Student: The binder covers a surface of strands, loops and a helical stretch on a deazaflavin-dependent oxidoreductase of the nitroreductase family, from the Terrabacteria group.

The target sequence is: MPGDASDLGALAGVAIVRLTTIGRRTRRPRTVELWFAYHEGHIYLLGHPESNWVKNVSANPRVTLEMDDVTFEGAARLADSKRTQVYTLFQRKYGADQVSYWYGGEGAQRLAIEIVLQLAAH

The starting nanobody is: QVQLVESGGGLVQTGDSLRLSCAASGRTVSRASMGWFRQAPGKERELVAAISGSGDDTYYADFAKGRFTISRDNAKNMLYLRMSSLKPEDTAVYYCAANRYSLPLFKAEFYKYWGQGTQVTVSS

The two are predicted to dock like this:
Amino acid sequence: MPGDASDLGALAGVAIVRLTTIGRRTRRPRTVELWFAYHEGHIYLLGHPESNWVKNVSANPRVTLEMDDVTFEGAARLADSKRTQVYTLFQRKYGADQVSYWYGGEGAQRLAIEIVLQLAAH
Amino acid sequence: QVQLVESGGGLVQTGDSLRLSCAASGRTVSRASMGWFRQAPGKERELVAAISGSGDDTYYADFAKGRFTISRDNAKNMLYLRMSSLKPEDTAVYYCAANRYSLPLFKAEFYKYWGQGTQVTVSS
């Protein structure tokens, strides 16, 4: 079901997003489960530079996101200048200790990725 | 249609070991992540340990590290918690929980399915 702006804020509390990217070598869709944060109309992800999904979005920024059975299309872009803010958003959502456990805390090698959503027409 | 049933609780003495089991029945998300939570009287339910759907990634609360081991058997749809060096402060109802995702989750609010709990009482 395509998502619109009224869905996005309500879905900020959903635990997991399913991100679909296009494989850079295979050209086939690849889906992974990720933590995410919502802020000011955008979705934020943290990813290791060597992960396949980060490499895929570097080659093709078009993505599909699914949150609680609601689907959005969008485009990924690097948000390095917002990295500290994204980290704070994740800490608020998932807990500071848990973020440190999985991402190594501030200063870890994770990239901040902003997803600009294409919202469905009314 | 998803049911989680805990077993293995009981009355034990300080220093004892105990193994809890959780049987999942009904239809579940294949390789859903699971966790153990506990709740003592008058306290909020707290995470003990979480495990990914595959079983490869585990997380433990500070009080559990070094004493408790979470594991799973995906062929049998079983989740386990081995508790050793038990202390009176470990006295609680222990709950098995599962969600619809393979990534481990650490807050009770993220889990959709819960067992009814099994009591563990540790005497001095």

How do they meet?

Tutor: Every structure and outcome here is computed, and none has been checked by experiment. Numbering runs sequentially along each chain, without an antibody scheme. The binder's CDR3 lies across target A15, I16 and E33 to W35 and reaches the region from K93 to W102. Its CDR2 meets target Y101 and W102.

Student: Binder F110, in CDR3, rests on target A15 and Y94. Does F110W raise binding?

Tutor: It doesn't; predicted binding is about flat. Tryptophan keeps those contacts and adds a hydrogen bond to the target's G13 backbone. There seems to be room for a larger ring but little reward, so F110 stays.

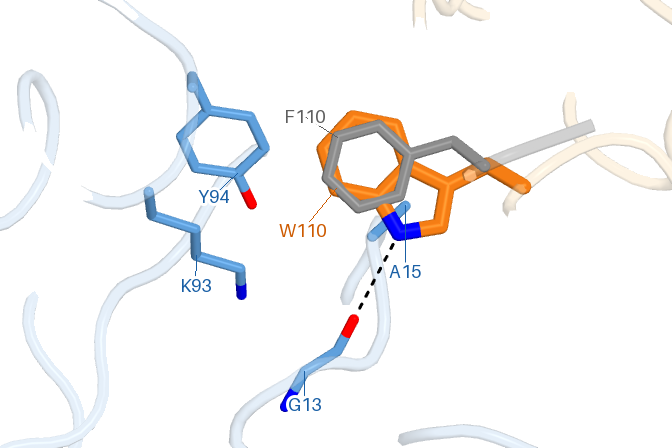
F110W is shown with the old side chain in gray, the new one in orange, and target G13, A15, K93 and Y94 in blue. Dashes in these pictures mark polar contacts in a single prediction; the text counts only contacts that most of the models share.

Student: Binder D57, in CDR2, lies against target W102. Is D57H likely to hurt the interaction?

Tutor: No, it is predicted to help, and this becomes the best design so far. Histidine still meets W102, and its ring probably suits the indole better than a carboxylate does. CDR3 contacts shift too: binder L103 gains target W35, for example, while binder F106 leaves W35 and W102.

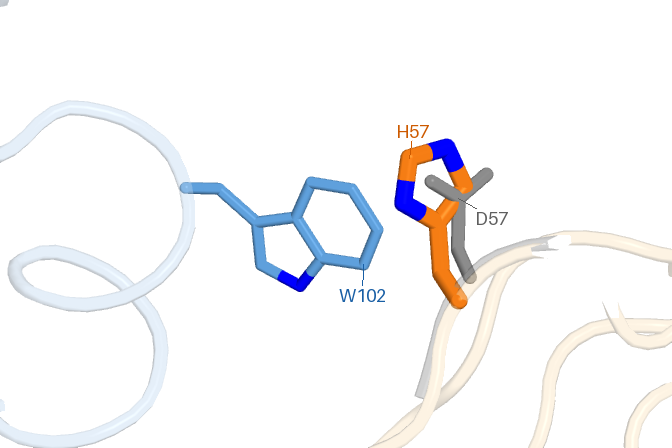
D57H is shown beside target W102.

Student: Binder R100 forms a salt bridge with target D68 and D69, and binder F110 now touches A15, K93 and Y94. Does R100K+F110E help or hurt?

Tutor: It hurts badly in the prediction, and the candidate is dropped. No reliable binding arrangement emerges. Lysine keeps the positive charge, whereas glutamate puts a charge against largely nonpolar surface. That may be costly, but the two effects can't be separated.

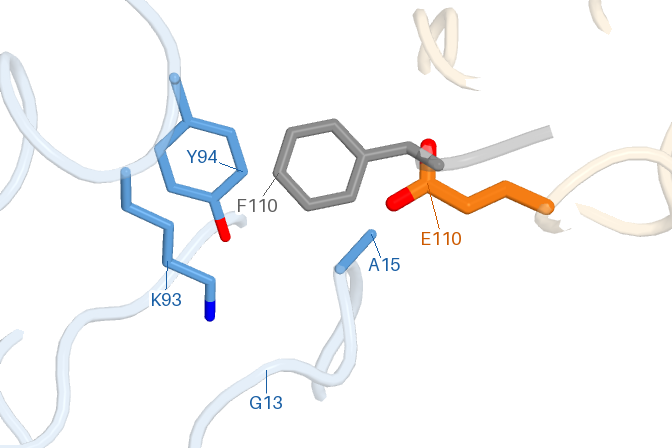
The F110E substitution is shown with target G13, A15, K93 and Y94.

Student: Binder Y59, in CDR2, leans on target Y101. Does Y59E enhance binding?

Tutor: No, it greatly reduces predicted binding, so Y59 stays. Glutamate only grazes target Y101, and the backbone hydrogen bond from binder T58 to that residue disappears. The tyrosine ring probably helps hold CDR2 in place.

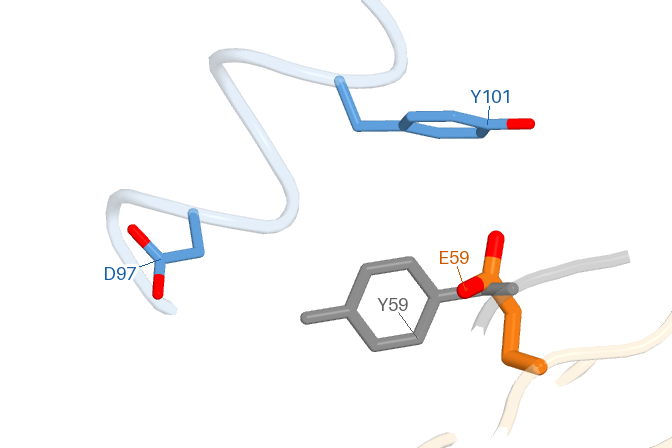
Y59E is shown near target D97 and Y101.

Student: Binder S102, in CDR3, hydrogen-bonds to target E33 through both backbone and side chain. What does S102G do?

Tutor: Decline, as modelled, so serine is kept. Glycine preserves the backbone bond but has no hydroxyl to offer, and neighboring L103 and F106 lose some packing. The missing bond and a looser loop could both contribute.

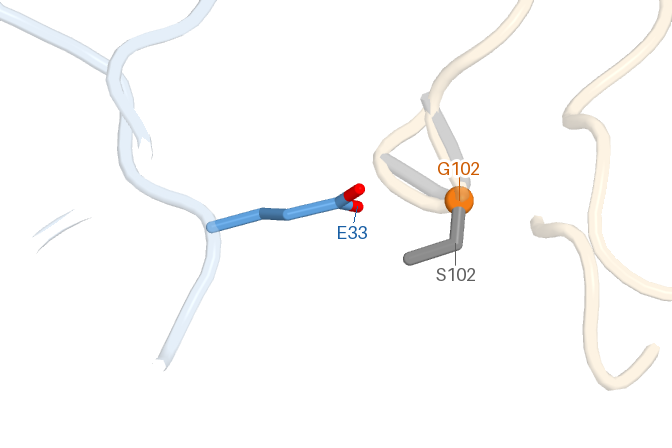
S102G is shown beside target E33.

Student: Go back to binder R100, paired with target D68 and D69, and binder F110, on A15, K93 and Y94. Say whether R100Y+F110Y raises binding.

Tutor: It doesn't; predicted binding falls sharply, and neither substitution is kept. The complex is too uncertain to read contacts from. Tyrosine can't form the salt bridge at 100 and adds a polar hydroxyl at 110, but which matters is unresolved.

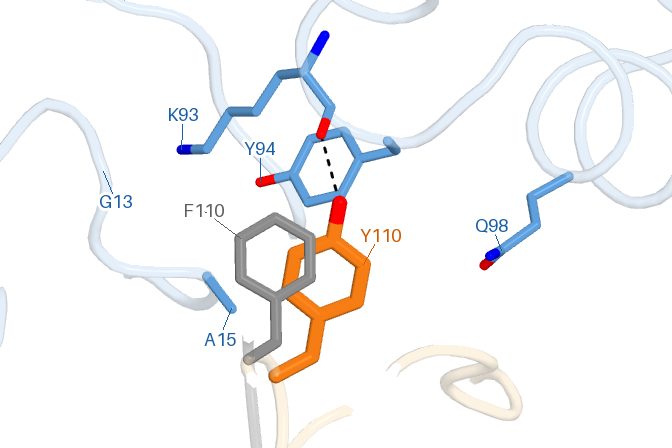
The F110Y substitution is shown with target G13, A15, K93, Y94 and Q98.

Student: Binder L103, in CDR3, nestles against target I16, E33, L34 and W35. Would L103I weaken the interaction?

Tutor: No, it is expected to strengthen it, giving a new best design so far. Isoleucine keeps I16, E33 and L34 and trades W35 for W102. Binder P104 gains a backbone hydrogen bond to target W35, and binder Y59 gains a hydrogen bond to target Q98, although binder F106 loses its own to Q98. Branching nearer the backbone may seat the loop better while keeping the side chain hydrophobic.

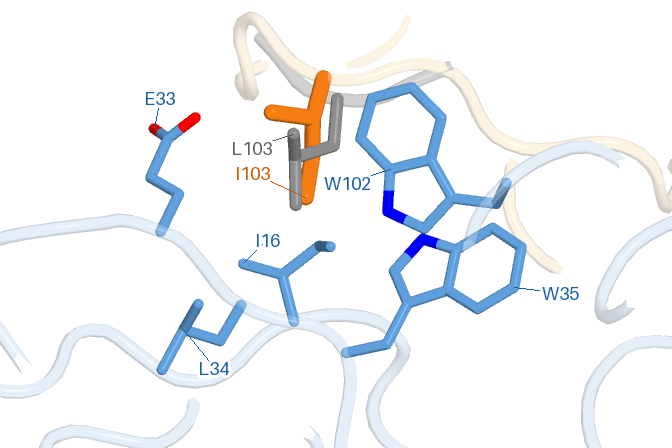
L103I is shown among target I16, E33, L34, W35 and W102.

Student: Binder R100 now pairs with target D68, and binder L105 touches A15 and I16. Does R100T+L105V help or hurt?

Tutor: It helps, by prediction, and both substitutions join the best design so far. T100 gives up the salt bridge and makes a backbone hydrogen bond with target R18, while V105 settles on W35. Binder I103 adds a backbone bond to target E33. Smaller side chains may let the loop sit closer. Neither earns the credit alone, but the salt bridge appears dispensable in this combination.

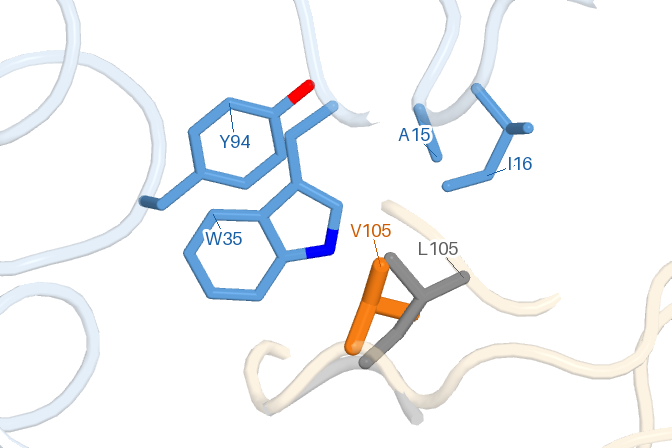
The L105V substitution is shown with target A15, I16, W35 and Y94.

Student: Binder Y59 hydrogen-bonds to target Q98 and lies against Q98 and Y101. The binder's own Y101, in CDR3, covers target A15, I16 and E33. Does Y59F+Y101L enhance binding?

Tutor: No, computed binding drops steeply, and both tyrosines stay. There is no dependable model of the complex. Phenylalanine lacks the hydroxyl for bonding to Q98, and leucine replaces a flat ring with a branched chain. Either or both could be responsible.

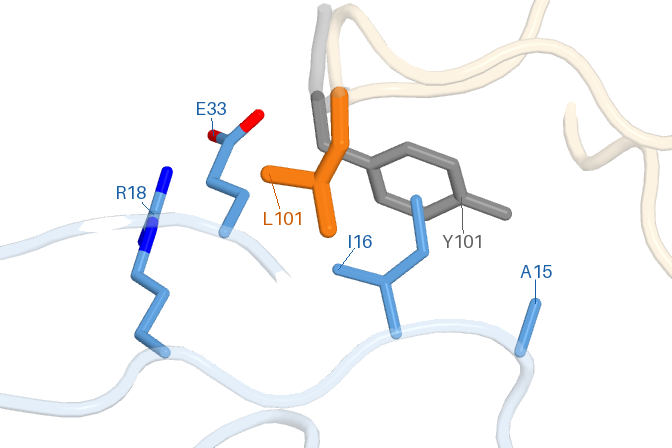
The binder's Y101L substitution is shown with target A15, I16, R18 and E33.

Student: Take binder Y59 alone, with its hold on target Q98 and Y101. What is the consequence of Y59N?

Tutor: Decline, and a large predicted one, so it is set aside. Asparagine still hydrogen-bonds to Q98 and touches target Y101, but no longer packs against Q98. Binder I103, V105 and F106 each lose contact with a target aromatic ring. A hydrogen bond without tyrosine's bulk seems insufficient.

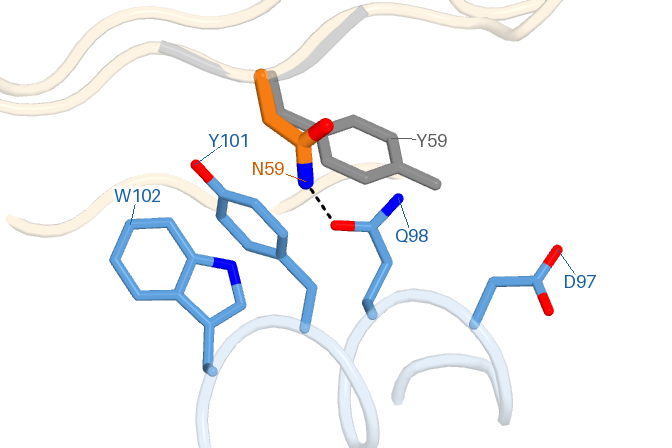
Y59N is shown with target D97, Q98, Y101 and W102.

Student: At that same position against target Q98 and Y101, does Y59A raise binding?

Tutor: It doesn't; modelled binding is much lower, and Y59 remains. Alanine loses Q98 and hardly reaches target Y101. Binder D62 also ends up near target D97, bringing negative charges together. A methyl group is probably too small to fill the ring's place.

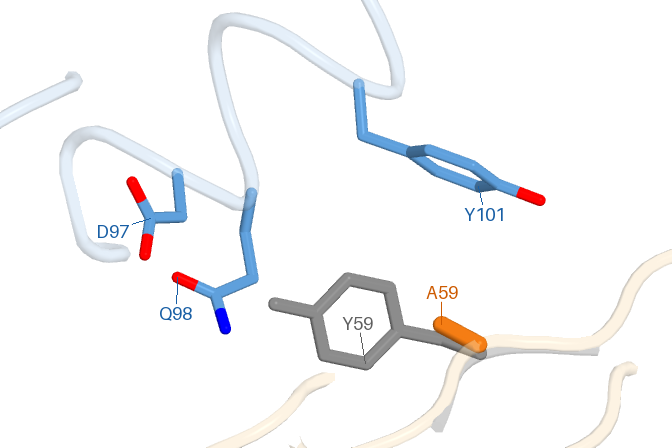
Y59A is shown near target D97, Q98 and Y101.

Student: Binder T58 makes a backbone hydrogen bond to target Y101, next to binder Y59 on Q98 and Y101. Is T58W+Y59H likely to hurt?

Tutor: Yes, it is predicted to hurt a great deal, and it isn't carried forward. W58 keeps the backbone bond, but H59 only brushes Q98 and Y101, and binder V105 and F106 lose packing. Histidine's shorter reach would fit the other results at 59, though the bulky tryptophan may share the blame.

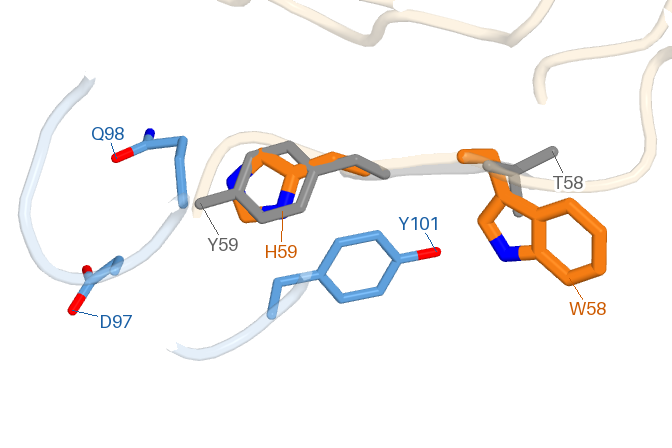
T58W+Y59H is shown with target D97, Q98 and Y101.

Student: Binder F106, in CDR3, sits against target W35, Q98 and Y101. Does F106I help or hurt?

Tutor: It hurts severely in the model, so F106 stays. The candidate has no trustworthy placement on the target. Isoleucine is hydrophobic too, which suggests that this spot needs the length and flat face of a ring.

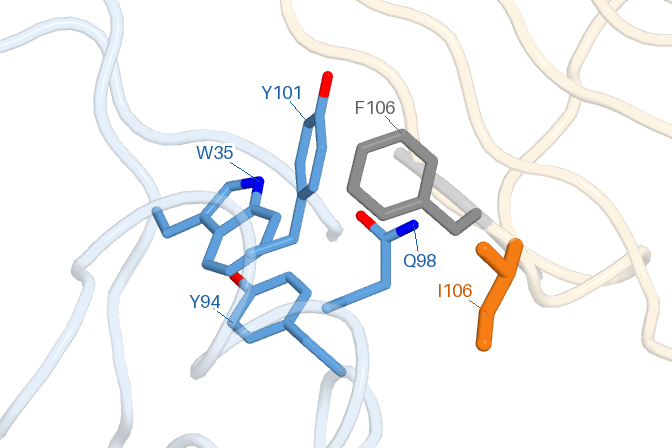
F106I is shown among target W35, Y94, Q98 and Y101.

Student: Binder V105 rests on target W35. Does V105S enhance binding?

Tutor: No, it strongly reduces expected binding, and valine is retained. Serine leaves W35 and scarcely touches Q98. Binder P104 and F106 gain backbone hydrogen bonds to target Q98, but binder Y59 loses its bond there, and binder I103 loses I16 and its backbone bond to E33. A nonpolar side chain at 105 probably keeps the loop seated.

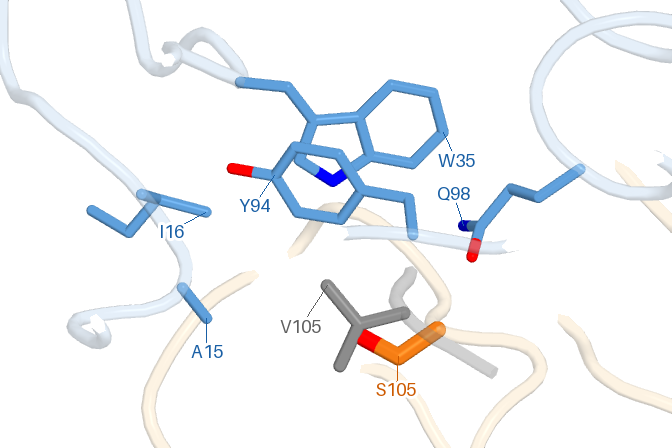
V105S is shown with target A15, I16, W35, Y94 and Q98.

Student: Binder T58 has its backbone bond to target Y101. Binder K107, in CDR3, hydrogen-bonds to the target's K93 backbone and lies along Y94. Sum up T58V+K107W.

Tutor: Decline, a steep one by prediction, so both are discarded. No convincing complex is modelled. Valine could in principle keep a backbone bond, while tryptophan lacks lysine's flexible reach and charged tip. That makes K107W a suspect, but it isn't tested alone.

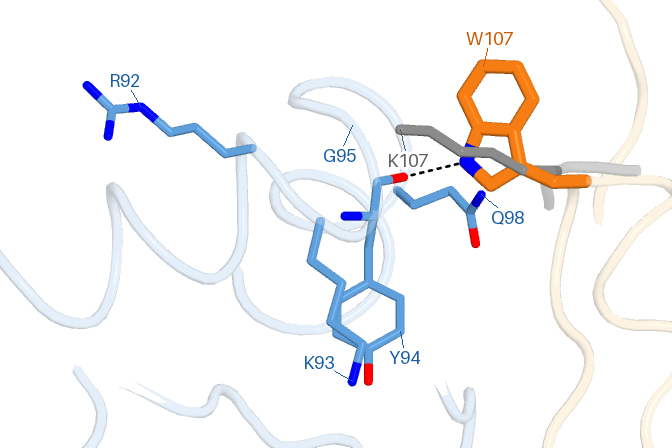
The K107W substitution is shown with target R92, K93, Y94, G95 and Q98.

Student: Binder Y101 covers target A15, I16 and E33. Say whether Y101H raises binding.

Tutor: It does in the prediction, making this the best design so far. Histidine stays on A15 and I16 and no longer touches E33. A smaller flat ring may fit more comfortably, though the contacts alone don't explain the gain.

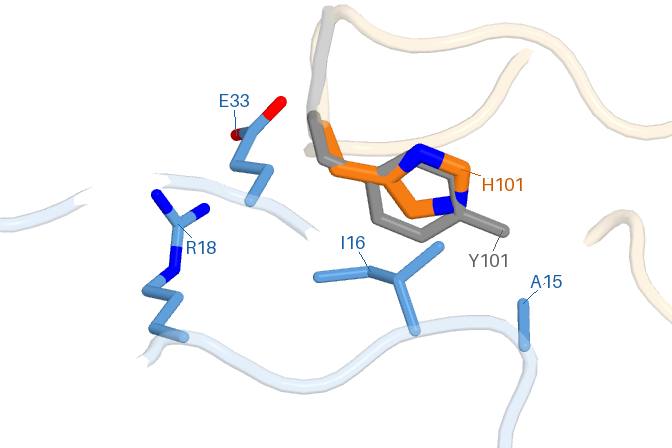
The binder's Y101H is shown with target A15, I16, R18 and E33.

Student: Which design is best overall?

Tutor: The one carrying D57H+R100T+Y101H+L103I+L105V. Its predicted binding is far better than the starting nanobody's, and its interface is modelled with confidence.

Its sequence is: QVQLVESGGGLVQTGDSLRLSCAASGRTVSRASMGWFRQAPGKERELVAAISGSGDHTYYADFAKGRFTISRDNAKNMLYLRMSSLKPEDTAVYYCAANTHSIPVFKAEFYKYWGQGTQVTVSS

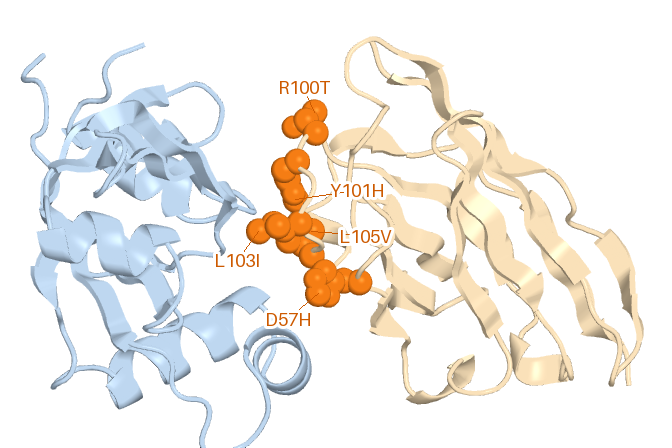
The whole final complex is shown with the target in pale blue, the binder in pale orange, and side chains that differ from the start as orange spheres.

Student: So what does this target want from a binder?

Tutor: The predictions favor a CDR3 that combines close nonpolar packing with hydrogen bonds along the target's E33 to W35 stretch. That means a compact ring at binder 101 over target A15 and I16, serine at 102 for E33, isoleucine at 103, and a nonpolar residue such as valine at 105 on W35. Binder P104 adds a backbone bond to W35.

Toward the helical side, they favor phenylalanine at binder 106 and tyrosine at 59, both against target Q98 and Y101, with histidine at 57 on target W102. Binder K107 and F110 cover target K93 and Y94, although the evidence for needing lysine is indirect, and tryptophan does about as well at 110.

They disfavor small or acidic replacements at 59, glycine at 102, serine at 105 and loss of the ring at 106. An added hydrogen bond doesn't reliably improve predicted binding, especially when packing is lost in exchange.